Student: How does a binder cover a site where aromatic and other nonpolar side chains lie right beside charges of both signs? That is the problem posed by this bacterial DinB family protein.

The target sequence is MKELLTPEALLTNLKDVRALTRKVIETFPEKDLFEFNIANLRPFSGMVEEFLRVMDYLFKERFQEQHTLFLEGAFPTTKAEVLTLWDRATEILDREWQKVGDYTQPFTIYQMTFSFAQWILYFIENESHHRGQGYTYLRALGIEPPFFWGRESFNN

The starting minibinder, 65 residues long, is SNERFDMNNPELLADFLNRVFFFTAQFGPELYPDIVALGKEVLKEHPEWTVKEVVDEAVDRAEAQ

Predicted complex (target, then binder):
Amino acid sequence: MKELLTPEALLTNLKDVRALTRKVIETFPEKDLFEFNIANLRPFSGMVEEFLRVMDYLFKERFQEQHTLFLEGAFPTTKAEVLTLWDRATEILDREWQKVGDYTQPFTIYQMTFSFAQWILYFIENESHHRGQGYTYLRALGIEPPFFWGRESFNN
Amino acid sequence: SNERFDMNNPELLADFLNRVFFFTAQFGPELYPDIVALGKEVLKEHPEWTVKEVVDEAVDRAEAQ
């Protein structure tokens, strides 16, 4: 039986998910990206910050990095900076993926013990969950969200 | 990092925010403002503590509330 997910296939999935999130960021009008919310939930920019910071911390803990990877200091306040940061983070993830090695070795953060592969799947799930909230936000604003079913890897 | 937490150091601020986001993403995003505020209080009381020590205490205080 073939493995369900190889490290390479997992990275492809992660990058595809991130490309779709990028389209959602790009689709938001700038003010709404930072301010619009429903039911006192976070604006979509706050969800984007979470995606970056949890992934950054995962790599820091897994590989015992001394420095943060994506963002020094506070989150950007313009859409253009968010998109640049998002793209930079994708490039860094692609480069740093070479460190993954045995992605099945478990480790613990805040009393949760997962393998690296499980942590990545968990964060893909989290990002997808909040991207759905982003789609709902866009529809509430009268804006058509990005086409959901396409993936960048399908064109390779 | 083992160095004492200084919120004016961008790298240490990022480490602090990354840790708080990692926790609150999993246990309740609504906790984020309270844990950040508690972290600032902890730092005033323990200016010699590392980012990790400040965050761990802030989380403990938030859970006790």
């Amino acid at each position: 039986m073939k493995e369900l997910l190889t490290p390479e296939a997992l990275l492809t999935n992660l990058k595809d998910v991130r490309a779709l999130t990028r389209k959602v960021i790009e689709t938001f009008p700038e003010k709404d990206l930072f301010e619009f919310n429903i039911a006192n939930l976070r604006p979509f920019s706050g969800m984007v910050e979470e995606f970056l910071r949890v992934m950054d911390y995962l790599f820091k803990e897994r590989f015992q990095e001394q420095h943060t990877l994506f963002l020094e200091g506070a989150f950007p306040t313009t859409k253009a900076e968010v998109l640049t940061l998002w793209d930079r983070a994708t490039e860094i993830l692609d480069r740093e993926w070479q460190k993954v090695g045995d992605y099945t070795q478990p480790f613990t953060i805040y009393q949760m013990t997962f393998s690296f592969a499980q942590w990545i799947l968990y964060f893909i799930e989290n990002e997808s969950h909040h991207r759905g909230q982003g789609y709902t936000y866009l529809r509430a604003l009268g804006i058509e969200p990005p086409f959901f079913w396409g993936r960048e890897s399908f064109n390779n | 990092s083992n160095e004492r937490f200084d919120m004016n150091n961008p790298e240490l601020l990022a480490d602090f925010l990354n840790r708080v986001f990692f926790f609150t993403a999993q246990f309740g995003p609504e906790l984020y403002p309270d844990i950040v505020a508690l972290g600032k209080e902890v730092l005033k009381e323990h200016p010699e503590w590392t980012v990790k020590e400040v965050v761990d205490e802030a989380v403990d205080r938030a859970e006790a509330q």

Tutor: It has to bury the nonpolar surface while leaving each charge a partner or access to water. The starting design meets the site almost entirely through its first helix. All the structures and outcomes here are computed predictions, with no experimental test behind them.

Student: What happens with Phe22Val in that helix?

Tutor: It is expected to reduce affinity sharply. The binder's Phe22 sits among the target's Val54, Tyr57, Leu58, Ile109, Tyr110, Trp119 and Phe123. Valine is probably too short to fill this hydrophobic pocket, and the variant has no reliably predicted placement. Phenylalanine stays.

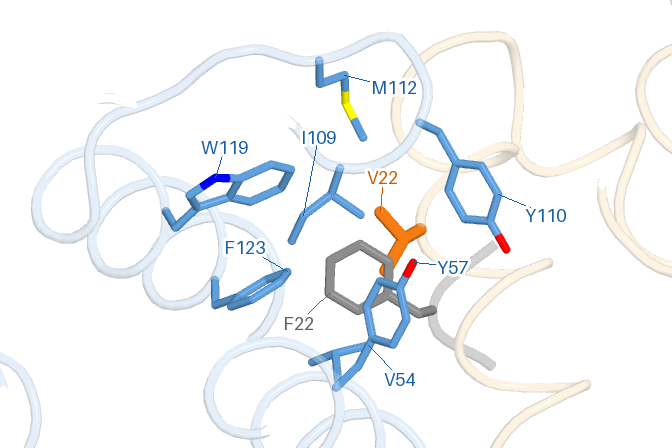
Phe22Val is shown with the old side chain gray, the new one orange, and target residues including Val54, Tyr57 and Trp119 blue. Throughout, dashed lines are the polar contacts of just the one model drawn; some don't hold up in repeat predictions, and the text doesn't count them.

Student: And Leu13Val+Phe23Ser?

Tutor: A large loss of affinity is expected, so neither is kept. In the first helix, Leu13 rests against the target's Gly73 and Phe23 against its Tyr110. Losing the aromatic contact is a plausible cause, but no dependable complex emerges, and the two effects cannot be separated.

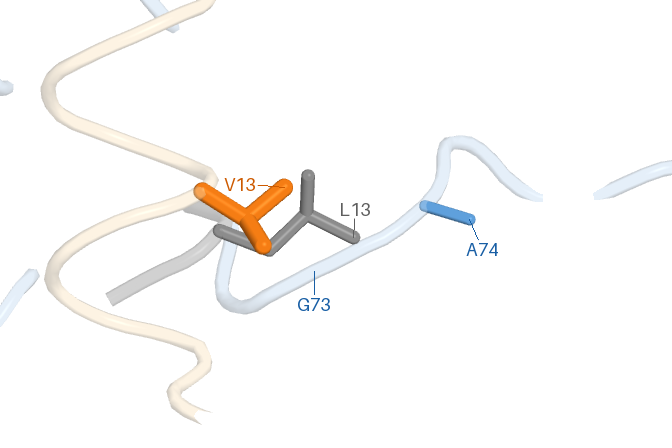
Leu13Val is shown beside the target's Gly73 and Ala74.

Student: What about Asn18Thr+Phe21Ala+Phe22Ile?

Tutor: Expected affinity falls far below the starting design's. The binder's Asn18 hydrogen bonds to the target's Arg53 and Asp56, while Phe21 lies across its Glu49, Glu50 and Arg53. Removing an amide and two rings probably strips the center of the interface, though the variant's placement is too uncertain to describe new contacts.

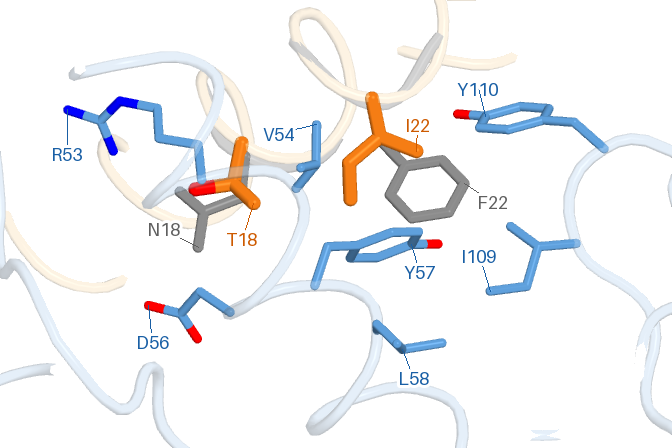
Phe22Ile and Asn18Thr are laid onto the earlier design's pose, near the target's Arg53, Asp56 and Tyr57.

Student: How does Ala25Met fare?

Tutor: It is expected to enhance affinity, making this the best design so far. Alanine, near the end of the first helix, reaches only the target's Glu50. Methionine keeps that contact and extends to Val54, Tyr122, Phe123 and Asn126. Its long, flexible side chain seems to fill space that alanine leaves empty.

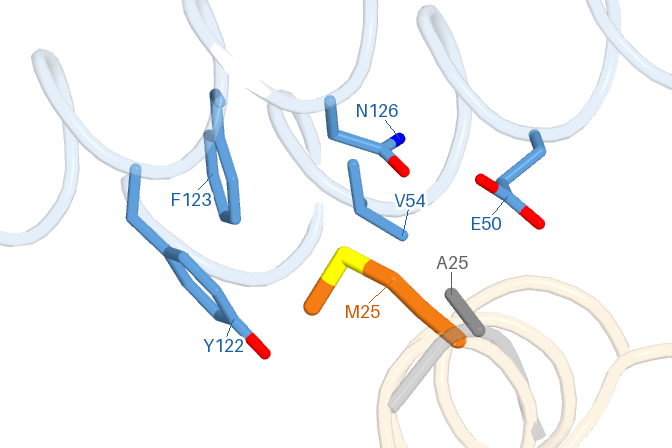
Ala25Met is shown with the target's Glu50, Val54, Tyr122, Phe123 and Asn126.

Student: With Met25 in place, what does Asp15Glu+Asn18Gln+Phe22Gly do?

Tutor: It is expected to reduce affinity greatly and is set aside. The binder's Asp15 only grazes the target's Lys60 and Thr68, whereas Asn18 and Phe22 are closely engaged. Glycine would empty the pocket and could loosen the helix, making it the likeliest culprit, but there is no trustworthy bound structure to inspect.

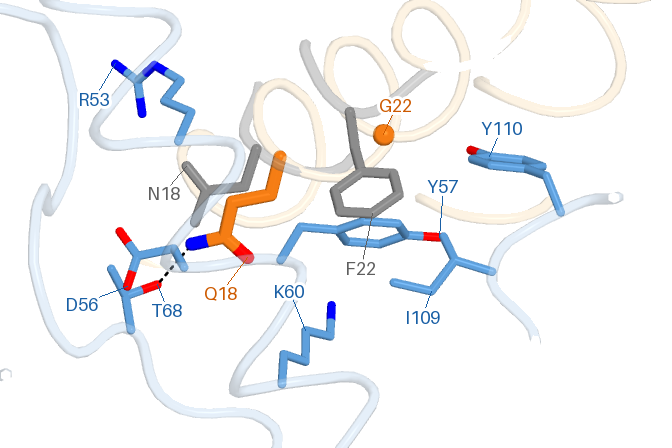
Asn18Gln and Phe22Gly appear near the target's Arg53, Asp56, Tyr57 and Tyr110.

Student: And Pro10Tyr+Phe21Trp?

Tutor: Much lower affinity is expected. At the start of the first helix, Pro10 touches the target's Glu72 and makes a backbone hydrogen bond with its Gly73. Both mutations add bulk, but the variant cannot be placed with confidence, so the cause remains open.

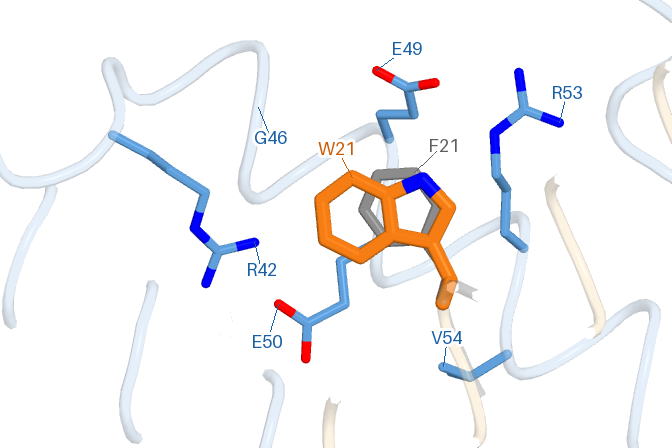
Phe21Trp is shown with the target's Glu49, Glu50 and Arg53.

Student: What comes of Ala14Ser+Pro29Glu?

Tutor: The pair is expected to enhance affinity, and both carry forward. Ala14 lies against the target's Thr68 and Glu72; serine keeps the Thr68 contact and hydrogen bonds to the backbone of Leu71 and Gly73 in the same loop. In the binder's second helix, Glu29 retains proline's contact with the target's Arg42 and adds a salt bridge to it.

Either mutation may supply the gain. Together they apparently outweigh Glu29's closeness to the target's Glu50 and the loss of Pro10's backbone hydrogen bond.

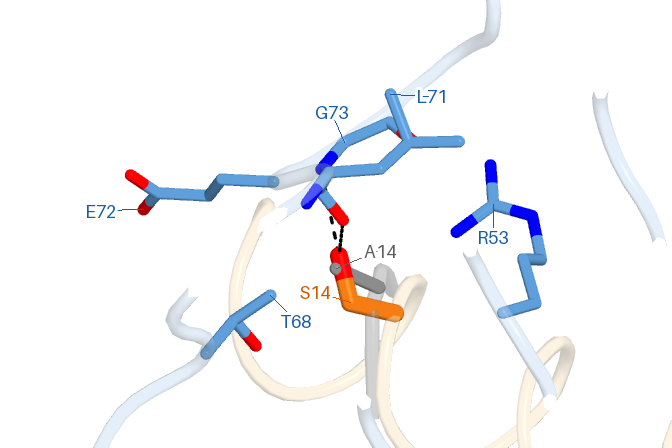
Ala14Ser is shown beside the target's Thr68, Leu71, Glu72 and Gly73.

Student: What does Phe21Lys do to that design?

Tutor: Expected affinity drops steeply. Lysine still touches the target's Glu50 and Arg53, but loses Glu49 and brings a positive charge near Arg42. Despite the nearby glutamates, no salt bridge forms. This patch seems to prefer a flat ring lying over the carbon portions of its charged side chains.

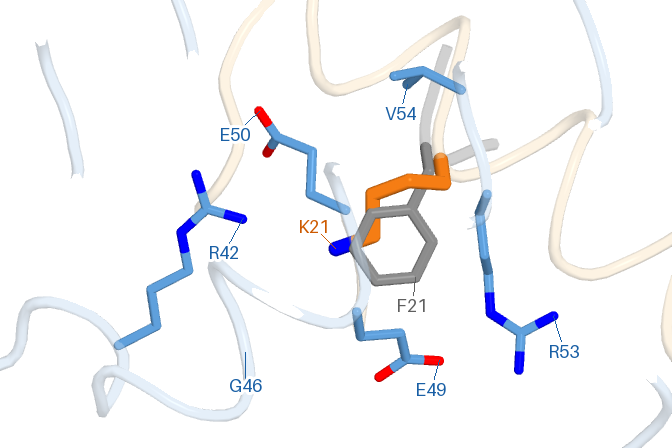
Phe21Lys appears among the target's Arg42, Glu49, Glu50 and Arg53.

Student: How about Phe21Tyr+Met25Ala+Glu29Arg?

Tutor: This is expected to reduce affinity substantially. Tyr21 keeps the ring's contacts and adds a hydrogen bond to the target's Glu49. However, Ala25 hardly reaches the surface methionine covers, and Arg29 replaces the salt bridge to the target's Arg42 with a like charge. Those losses could mask any benefit from tyrosine.

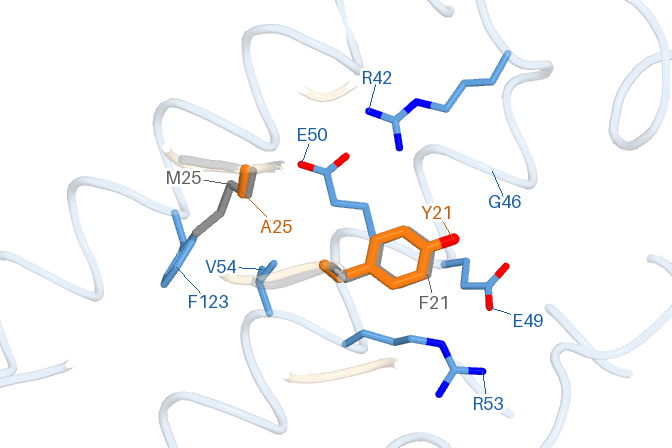
Phe21Tyr and Met25Ala are shown with the target's Glu49, Glu50, Val54 and Phe123.

Student: And Ser14Ala+Phe21Trp+Glu29Arg?

Tutor: Again, a large reduction in affinity is expected. Ala14 gives up serine's hydrogen bonds to the target loop. Arg29 pairs with the target's Glu50 but sits close to its positive Arg42. Trp21 touches the same residues as phenylalanine, so the polar changes offer the more evident explanation, although none is isolated.

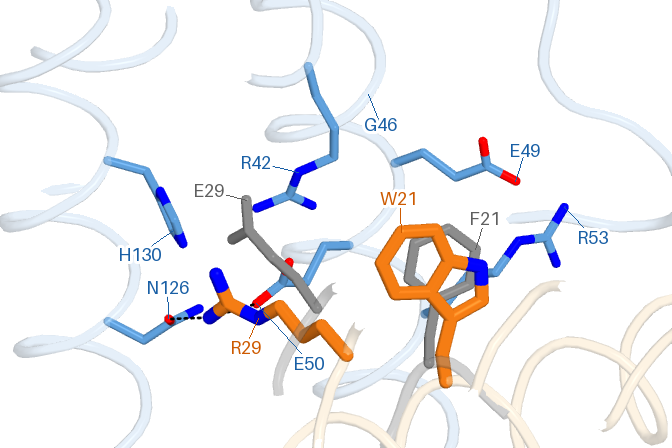
Phe21Trp and Glu29Arg appear near the target's Arg42, Glu49, Glu50 and Arg53.

Student: What about Glu48Asp?

Tutor: Expected affinity is essentially unchanged. This binder loop position makes no lasting contact with the target as either residue, and the charge is conserved. The best design so far keeps Glu48.

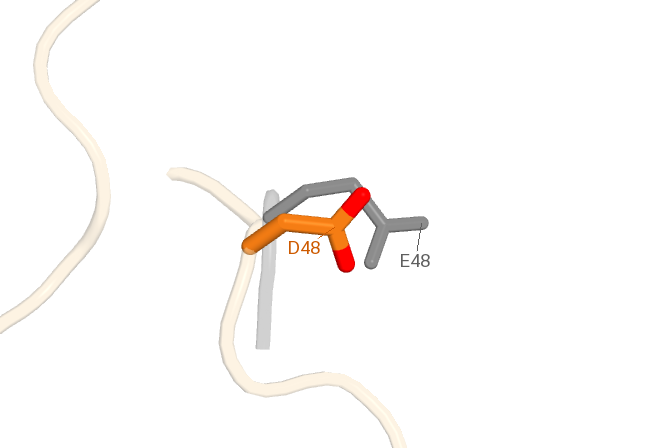
Glu48Asp is shown with no target residue close enough to draw.

Student: And Arg19Lys?

Tutor: It is expected to reduce affinity greatly. Arg19, in the first helix, both leans on the target's Tyr57 and hydrogen bonds to it. Lysine keeps only the packing, and the binder's Glu11 also loses contact with the target's Glu72. Arginine's longer reach and flat guanidinium group may matter, but these modest differences do not fully explain so large an effect.

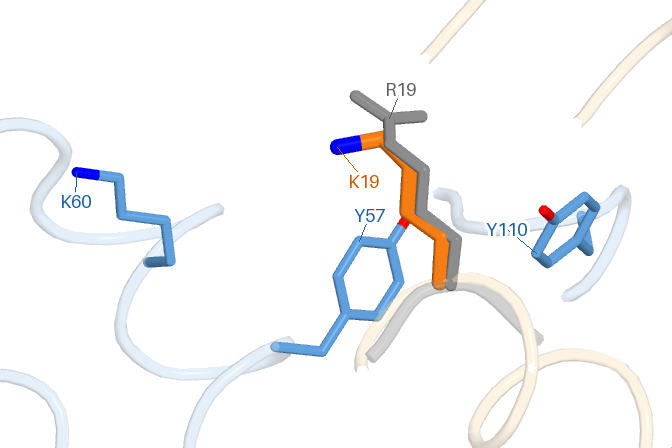
Arg19Lys is shown with the target's Tyr57, Lys60 and Tyr110.

Student: How does Gln26Leu+Thr50Ser+Val55Phe turn out?

Tutor: Enhanced affinity is expected, and all three join the best design so far. Leu26 gives up glutamine's hydrogen bond to the target's Tyr122, still touches Met112, Trp119 and Tyr122, and adds Tyr110. From the third helix, Phe55 settles against that same Tyr110, which valine scarcely reaches. Position 50, in a loop, has no persistent contact before or after.

Elsewhere, the binder's Phe27 also meets Tyr110 and Asp15 forms a salt bridge with the target's Lys60, while Arg19 loses its hydrogen bond. Better burial of Tyr110 is a reasonable explanation, though no single mutation can take the credit.

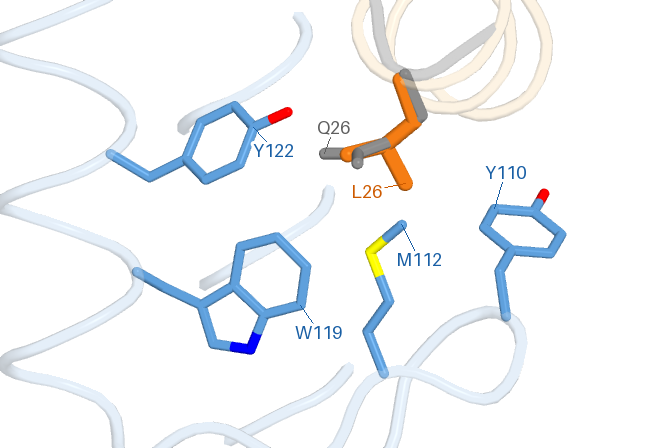
Gln26Leu appears among the target's Tyr110, Met112, Trp119 and Tyr122.

Student: What follows from Pro10Thr+Asn18Asp?

Tutor: The variant is expected to reduce affinity. Position 10 shifts its contact from the target's Glu72 to Gly73. Asp18 keeps the target's Tyr57 and pairs with its Lys60, but loses Arg53 and lies near the negative Asp56. Meanwhile, the binder's Asp15 loses its own bridge to Lys60, and Ser14 its bond to Leu71. The new salt bridge may simply displace an existing one while adding repulsion.

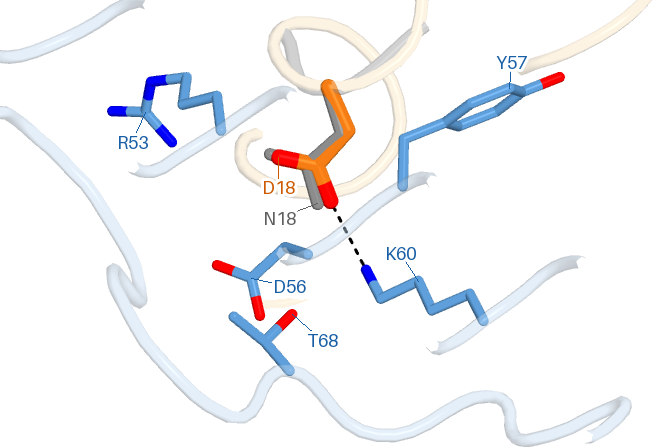
Asn18Asp is shown with the target's Arg53, Asp56, Tyr57 and Lys60.

Student: And Glu11Tyr?

Tutor: Little change in affinity is expected, so Glu11 stays. Early in the first helix, tyrosine keeps the contact with the target's His67 but loses Glu72 and the hydrogen bonds to Thr68. Relief of the repulsion from Glu72, along with Pro10's restored backbone bond to Gly73, may balance that loss.

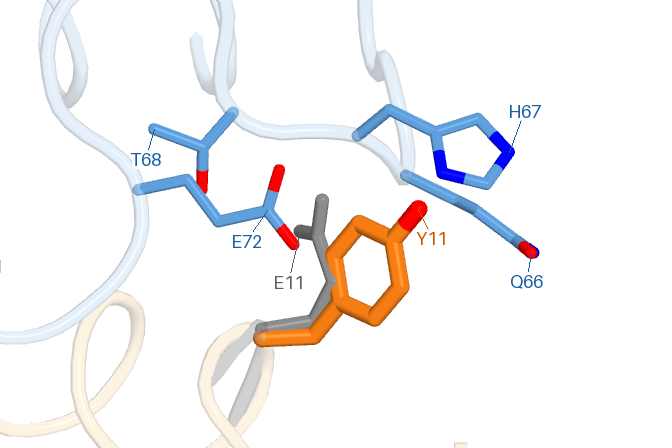
Glu11Tyr appears beside the target's Gln66, His67, Thr68 and Glu72.

Student: What about Asn18Ser+Phe55Ile?

Tutor: A steep fall in affinity is expected. Ser18 still touches the target's Arg53 and Tyr57, but Ile55 only brushes Tyr110, and the binder's Pro10 loses Glu72. Uncovering Tyr110 may be costly, though the smaller side chain at 18 could contribute too.

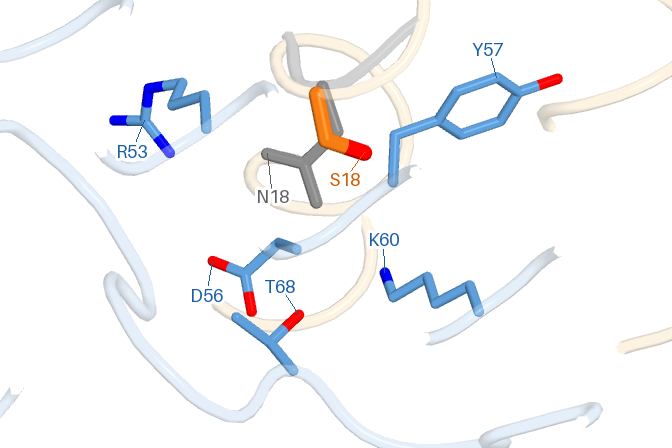
Asn18Ser is shown near the target's Arg53, Asp56 and Tyr57.

Student: Which design is best overall?

Tutor: The one carrying Ala14Ser+Ala25Met+Gln26Leu+Pro29Glu+Thr50Ser+Val55Phe. Its expected affinity is far above the starting design's, and its interface is predicted with confidence.

Its sequence is SNERFDMNNPELLSDFLNRVFFFTMLFGEELYPDIVALGKEVLKEHPEWSVKEVFDEAVDRAEAQ

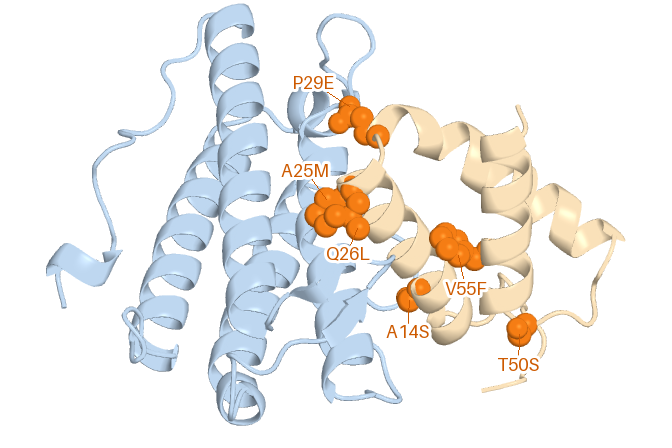
The whole final complex is shown with the target pale blue, the binder pale orange, and side chains that differ from the start as orange spheres.

Student: So what does this target want from a binder?

Tutor: The predictions favor a helix with a well-filled hydrophobic center: Phe22 in the aromatic-rich pocket, Phe21 across the neighboring charged side chains, and a long nonpolar residue such as methionine at 25. Single mutations support each of these, as well as arginine over lysine at 19.

With less certainty, because the evidence comes from combined mutations, they favor leucine at 26 and phenylalanine at 55, joining Phe23 and Phe27 around the target's Tyr110. Among polar positions, they favor a small hydrogen bond donor at 14 facing the target's loop backbone, a neutral asparagine at 18, and an acidic residue at 29 opposite the target's Arg42. Positions 11 and 48 each tolerate the one substitution tried.

The predictions weigh against shrinking the central aromatic side chains, and against placing a positive charge by the target's Arg42 or a negative one by its Asp56, even when an opposite charge is also within reach.